Side-chain swaps in a nanobody designed against a putative bacterial endonuclease

An arginine on a β-strand was the most distinctive residue of the target site, offering a positive charge, hydrogen-bond donors and a long stem to pack against. The target was a putative bacterial endonuclease, possibly a single domain of it, and the binder was a nanobody. The structures and outcomes described here all came from computation, and none was measured.

Target sequence: MPSSEWFLYLIRCSGGQLYTGITTDVERRFSEHKSGKGAKFLRGKGPLELVFQQQVGDRSAASRTEVRVKKMSKSDKEKMIISGTIKPAQT

Starting nanobody: EVQLVESGGGLVQPGGSLRLSCAASGFTSSDLTMSWVRQAPGKGLEWVATILLKTGNADYVDSVKGRFTISRDNAKKSLYLQMNSLRAEDTAVYYCAKLGASRGGGGYRGQGTLVTVSS

Co-folded model of the target and the binder:
């Protein structure tokens, strides 16, 4: 049986900020954020836009990717959105 | 249906200026930002600038800070890029764009307008 498939996603807030998250179901999680049932950081920051999503592997891989992406500058996140892919980790 | 039409590109000498325009249609009041991106010959797309449509607040890639200004006119549904102190490395096709994905990746951009900075 394959492991659960996790996605990394970015949400743009009405103030221009980018929020990084991971989930197994981007559509469901984004709907939760829009309705105010999601992350506290996003409450009151609507309307929200989903601006990036990518499958990143199992939960462990997704957690590592989330940490790396959260450390990126806003400019680097904007570049990631344009390219449509997360840069691989440096070795 | 989202439609974006860029204009204002051309040939300009180093140190010169151009103002790019984008006519935008099909966007709704829920759209938060618009961007300029560019593609130099033989290279990938580069993010240039993003503007928050409601406030006019903007952010830029470091290589253009102090030289380029993104602006918008919400009543005319237009986006602009004022480019000053142009350099050869600014040569590219410039696109106005709505970045991001809801289900399939990508976003919207127009056909682009070519800016050539050359002696």

Numbering ran sequentially along each chain, without an antibody scheme. The arginine, target Arg12, lay against binder Thr33 in CDR1. Target Glu49 formed a salt bridge with binder Lys98 but also sat near the like charge of binder Asp31. On the target's helix, Lys74 paired with binder Asp59, while Ile82 met the binder's framework and CDR3. Each mutant was made from, and compared with, the best design so far, called the template.

The first mutant, Ser30Asp/Gly100Asn, changed a CDR1 serine with no lasting contact and a CDR3 glycine that grazed target Leu50, Val51 and Ile81. The predicted effect was negligible, and the template stayed. Neither new side chain settled on the target, which probably explained the indifference.

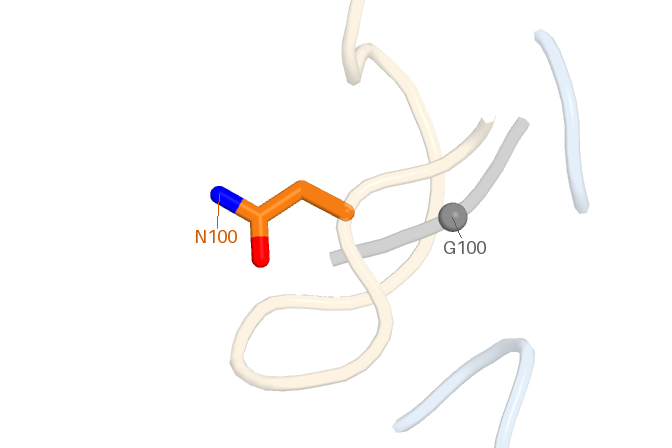
Gly100Asn with the old binder laid onto the new pose, the old residue gray and the new orange; target residues, blue in other close-ups, are too distant to appear. Only one of the repeated predictions is pictured each time, with dashes for its possible hydrogen bonds; the discussion ignores those that don't recur across predictions.

Leu52Asn/Gly105Ala replaced a CDR2 leucine resting on target Gly15 and Gly16 and a CDR3 glycine without a regular partner. This mutant was superior by the score and became the template. Asn52 held no steady contact and Ala105 only brushed target Gly84, but binder Thr33 gained a hydrogen bond to target Arg12, and binder Asp31 no longer sat near target Glu49. The benefit may thus have come indirectly, from either swap.

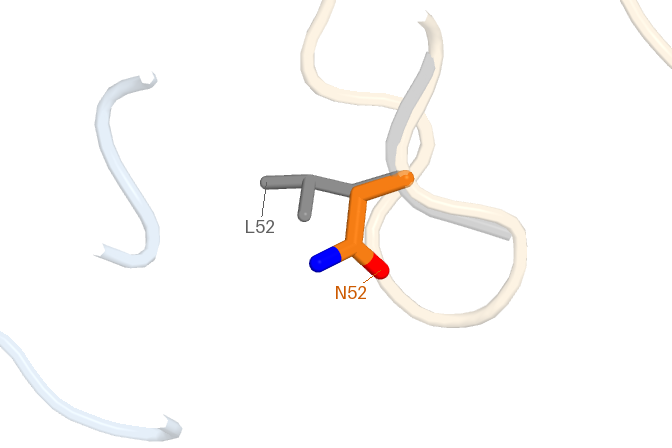
Leu52Asn, with the old binder laid onto the new pose and no target residue in range.

In Ser30Asp/Thr33His, the serine had been free, whereas the threonine had hydrogen-bonded to target Arg12 and Glu49. Predicted binding was about the same, and neither swap was kept. His33 lay against target Arg12 and bonded to Glu49 and the Cys13 backbone, while Asp30 skimmed target Glu49. One polar side chain apparently stood in for another.

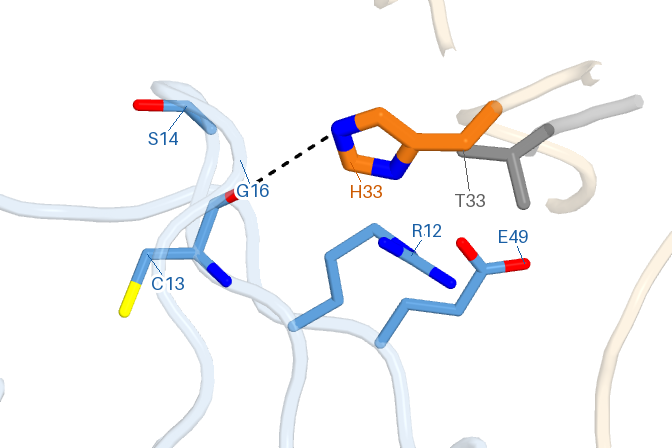
Thr33His with target Arg12, Cys13 and Glu49.

Thr50Ile/Gly100Ser/Ala101Ser altered a CDR2 threonine set against target Arg12, the lightly engaged glycine, and a CDR3 alanine that paired backbones with target Val51 and leaned on Phe52 and Gln53. The predicted effect was strongly negative. No reliable pose emerged, so contacts could not explain it, although losing a hydroxyl beside the arginine was one possible cause.

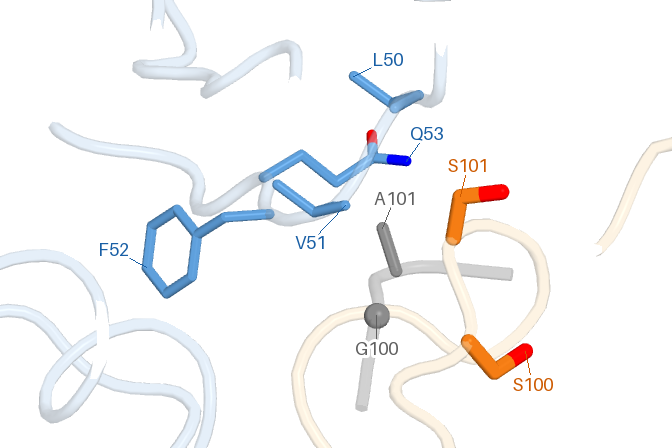
Ala101Ser and Gly100Ser with target Leu50, Val51, Phe52 and Gln53.

Ser30Thr/Gly100Arg revisited the free serine and the glycine bordering target Val51 and Ile81. By the score it was level with the template, which was retained. Thr30 stayed free and Arg100 only grazed target Leu50 and Val51, suggesting room for a flexible side chain. Binder Ala101 traded its backbone bond to target Val51 for packing at no evident cost.

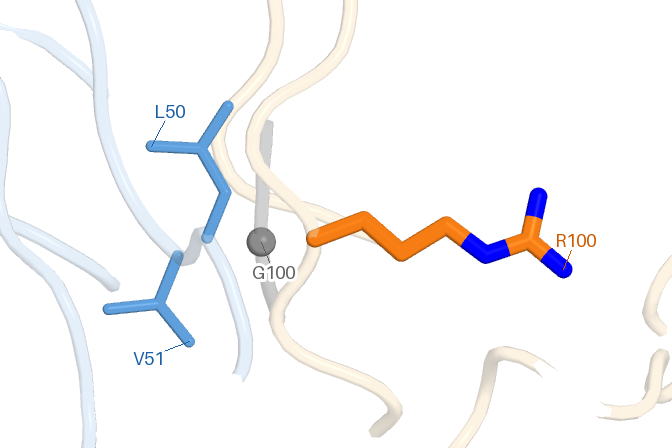
Gly100Arg with target Leu50 and Val51.

Thr50Val/Lys98Pro exchanged the threonine beside target Arg12 and the lysine bridged to target Glu49. Predicted binding was far weaker, and the binder could not be placed with confidence. Valine has threonine's shape without its hydroxyl, and proline removes the charge while constraining the backbone, so either could have been responsible.

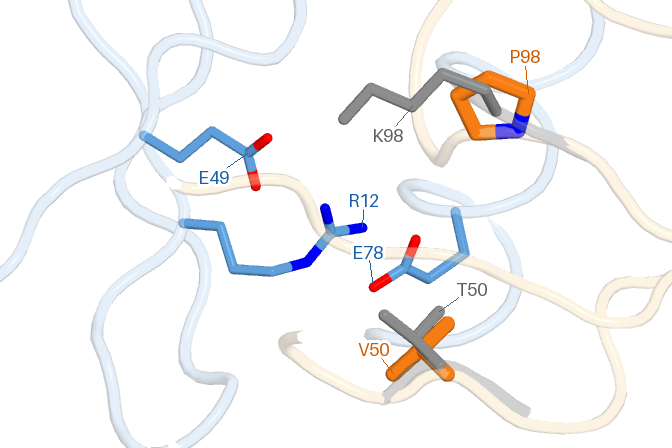
Thr50Val and Lys98Pro laid onto the template's pose, with target Arg12, Glu49 and Glu78.

Thr50Trp/Gly106Trp put indole rings in place of the same threonine and of a CDR3 glycine that skimmed target Ile81, Ile82 and Gly84. The mutant proved greatly inferior by the score, with an uncertain pose. Both original residues were small and close to the target, making crowding a plausible cause.

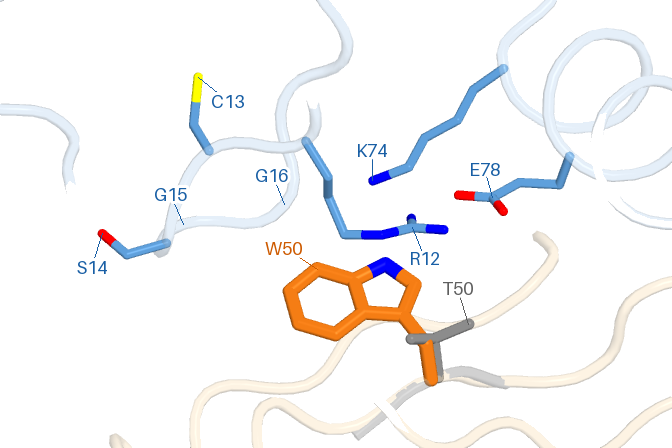
Thr50Trp with target Arg12, Cys13 to Gly16, Lys74 and Glu78.

Thr50Glu/Ala105Asn introduced an acid where threonine met target Arg12 and an amide where alanine brushed target Gly84. A large negative effect was predicted, and no dependable complex formed in the model. A carboxylate might seem suited to arginine, but target Glu78 also lay nearby, and the longer side chain may not have fitted.

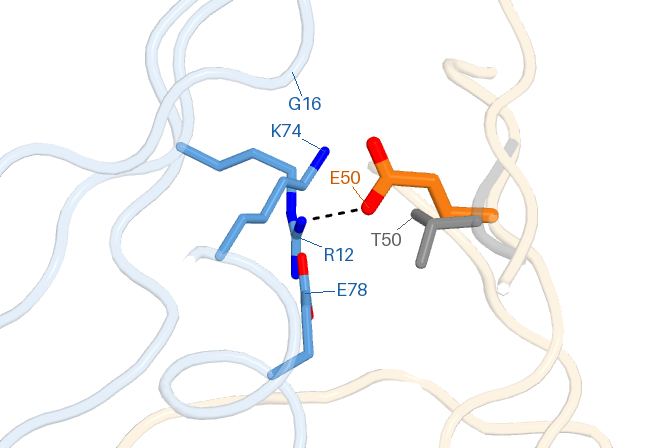
Thr50Glu with target Arg12, Gly16, Lys74 and Glu78.

Leu99Glu/Ala101Thr changed the CDR3 leucine covering target Ile81 and Ile82 and the alanine lying along target Val51 to Gln53. Predicted binding was weaker. Glu99 formed a salt bridge with target Arg12 and lay against Val51 and Ile81, but also approached the target's acidic Glu49, while Thr101 lost steady contact. A charge among nonpolar groups, repulsion or release of the strand may have outweighed the new bridge.

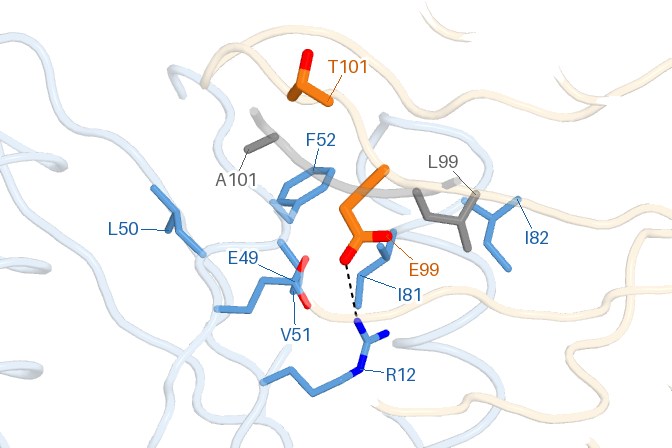
Leu99Glu and Ala101Thr with target Arg12, Glu49, Val51 and Ile81.

Thr33Ile/Ala105Leu replaced the hydrogen-bonding partner of target Arg12 and Glu49, along with the alanine near target Gly84. It was inferior by the score. Ile33 rested on target Arg12 without those bonds, and Leu105 found no partner. Given the earlier tolerance of histidine, lost polarity at position 33 seemed the likelier cause.

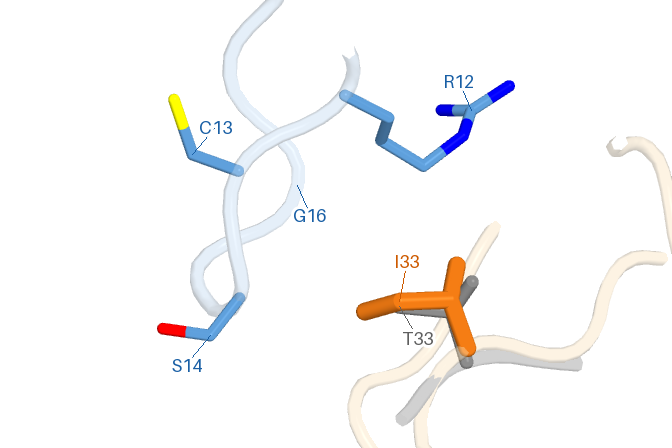
Thr33Ile, with the old binder laid onto the new pose, beside target Arg12, Cys13, Ser14 and Gly16.

Leu99Thr/Gly100Trp shortened the leucine on target Ile81 and Ile82 and enlarged the glycine near target Val51 and Ile81. The predicted effect was sharply negative. With no trustworthy pose, the cause remained open: a hydroxyl may have suited the nonpolar patch poorly, or the rigid ring may have displaced the loop.

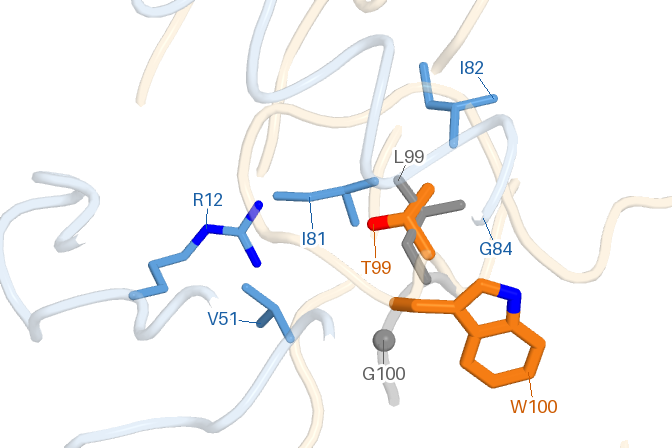
Gly100Trp and Leu99Thr laid onto the template's pose, with target Arg12, Val51, Ile81 and Ile82.

In Thr33Arg/Gly106Val, the swaps fell on the threonine bonded to target Arg12 and Glu49 and the glycine skirting target Ile81, Ile82 and Gly84. Much weaker binding was predicted, and the pose was unresolved. An arginine facing the target's own could have been repelled, while valine could have denied CDR3 a close approach to the helix.

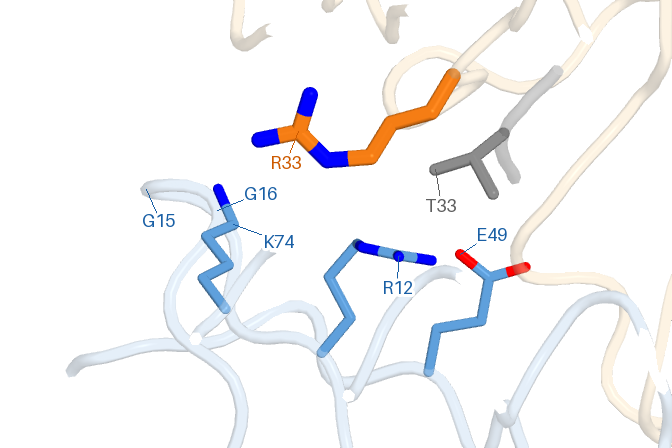
Thr33Arg with target Arg12, Glu49 and Lys74.

Asp59Asn/Ala101Trp neutralized the CDR2 partner of target Lys74 and enlarged the alanine along target Val51 to Gln53. The score marked this mutant as inferior. Asn59 held target Lys74 by a hydrogen bond in place of the salt bridge, and Trp101 merely grazed target Leu50 and Val51. Both the lost charge pairing and a poorer fit to the strand may have counted.

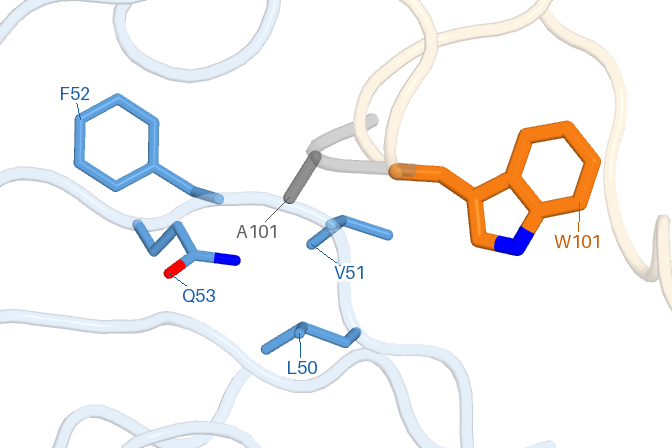
Ala101Trp with target Leu50, Val51, Phe52 and Gln53.

Asn57Gln/Leu99Ile lengthened a CDR2 asparagine bonded to the backbone of target Ser14 and reshaped the leucine on target Ile81 and Ile82. The predicted effect was roughly neutral, leaving the template unchanged. Gln57 only brushed target Ser14 and Gly15, while Ile99 kept both target isoleucines and added Val51. The bond to the loop appeared dispensable, and another aliphatic residue acceptable at position 99.

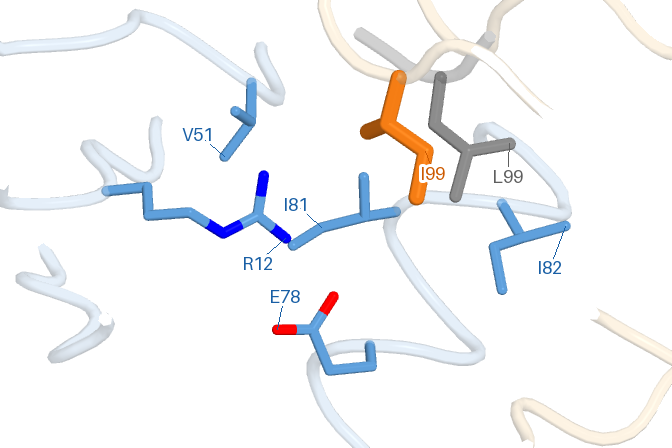
Leu99Ile with target Val51, Ile81 and Ile82.

Leu99Ala/Arg103Lys/Gly104Ser trimmed that same leucine and changed two CDR3 residues that had no lasting contacts. Predicted binding was stronger, and all three swaps entered the template. Ala99 settled on target Val51, Lys103 lay against target Phe7 and Gln53, and Ser104 remained free. Binder Thr33 gained a backbone hydrogen bond to target Glu49, while binder Lys98 lost its salt bridge. The smaller residue may have let CDR3 resettle along the strands, though no swap was tested alone.

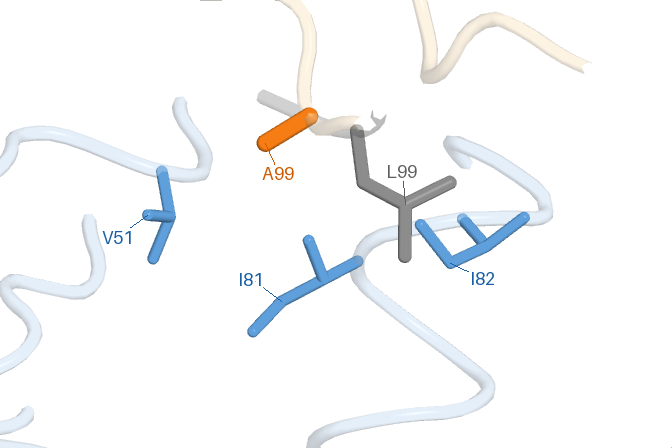
Leu99Ala with target Val51, Ile81 and Ile82.

Lys54Glu/Gly100Asn reversed the charge of a CDR2 lysine with no steady contact and replaced the glycine, which now grazed target Val51 and Phe52. The predicted effect was positive, and both swaps were carried forward. Glu54 stayed free and Asn100 scarcely reached target Val51, but binder Ser104 now paired backbones with target Gln53. Binder Leu45 regained target Ile82, and binder Ala101 met target Leu50. An indirect effect on loop shape seemed likely; since Gly100Asn had appeared in a neutral mutant, any benefit from it may have depended on context.

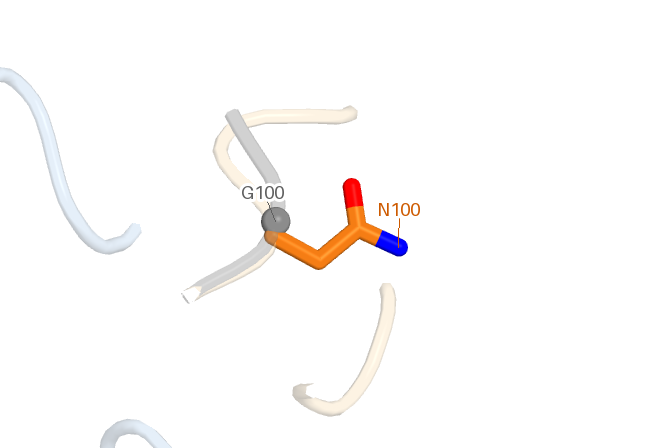
Gly100Asn, with no target residue near enough to be drawn.

Lys98Val/Ser104Pro removed a lysine now only brushing target Ile82 and the serine bonded to the backbones of target Gln53 and Gln55. The mutant was far inferior by the score. Val98 had no steady contact, and Pro104 just reached target Gly84. Binder Lys103 left target Phe7 and Gln53, and binder Gly107 lost its backbone bond to target Ile81. Proline, lacking both an amide hydrogen and a hydroxyl, probably disrupted the strand pairing, although valine may have contributed.

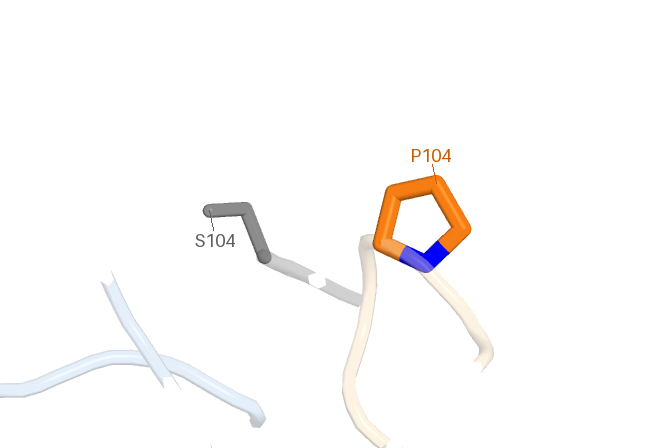
Ser104Pro, with the old binder laid onto the new pose and no target residue in range.

Lys98Phe/Gly106Asn changed the same lysine near target Ile82 and the glycine skimming target Ile81 to Gly84. Predicted binding became much weaker. Phe98 only grazed target Ile82, and Asn106 held no contact. The backbone bonds from binder Ser104 to target Gln53 and from binder Gly107 to target Ile81 disappeared. The loop may have needed glycine's flexibility, consistent with the other mutants at position 106, but the phenylalanine could not be excluded.

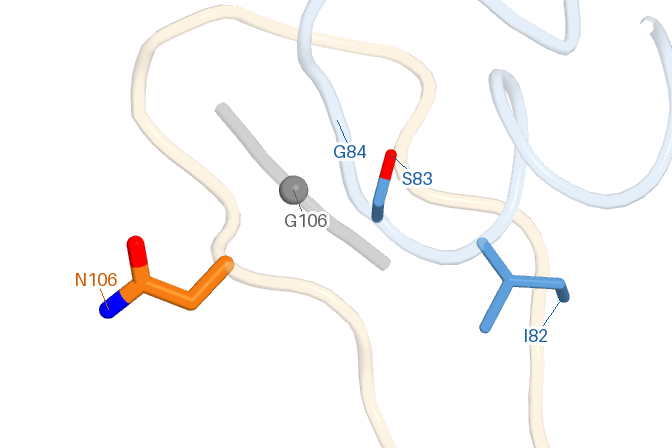
Gly106Asn with target Ile82, Ser83 and Gly84.

The best design overall was Leu52Asn/Lys54Glu/Leu99Ala/Gly100Asn/Arg103Lys/Gly104Ser/Gly105Ala. It was far superior to the starting nanobody by the score, and its interface was predicted with confidence.

Final sequence: EVQLVESGGGLVQPGGSLRLSCAASGFTSSDLTMSWVRQAPGKGLEWVATINLETGNADYVDSVKGRFTISRDNAKKSLYLQMNSLRAEDTAVYYCAKANASKSAGGYRGQGTLVTVSS

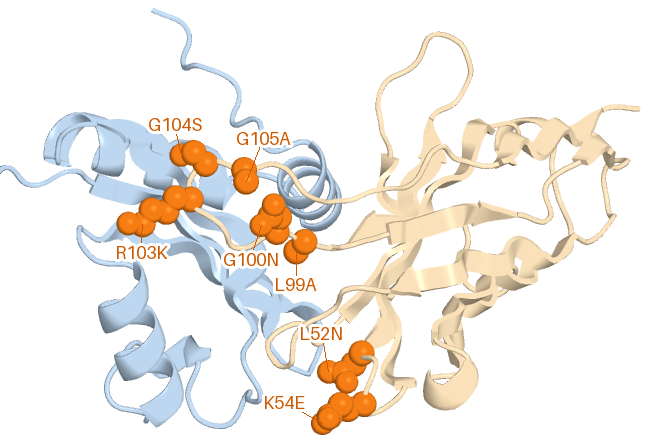
The final complex, with the target pale blue, the binder pale orange and side chains that differ from the start as orange spheres.

Around target Arg12 and Glu49, the predictions favored neutral, polar partners: threonine or histidine at binder position 33 and threonine at 50. Every mutant that replaced Thr50 fared very poorly, though always in company with other swaps. Along the target's helix, the favored binder kept Asp59 opposite target Lys74, with nonpolar cover from its framework Trp47 and Leu45, the latter over target Lys79 and Ile82.

In CDR3, the predictions favored a loop able to bring its backbone to the target. It had alanines at 99 and 101 against target Val51 and Leu50, Lys103 across target Phe7 and Gln53, Ser104 bonded to target Gln53 and Gln55, and glycines at 106 and 107 beside target Ile81 and Ile82. Binder positions 30 and 57 appeared tolerant, and 100 accepted asparagine or arginine. As far as combined swaps could show, the choices to avoid were isoleucine or arginine at 33, polar or acidic residues at 99, tryptophan at 100, anything larger than alanine at 101, proline at 104, and replacement of Thr50, Lys98 or Gly106.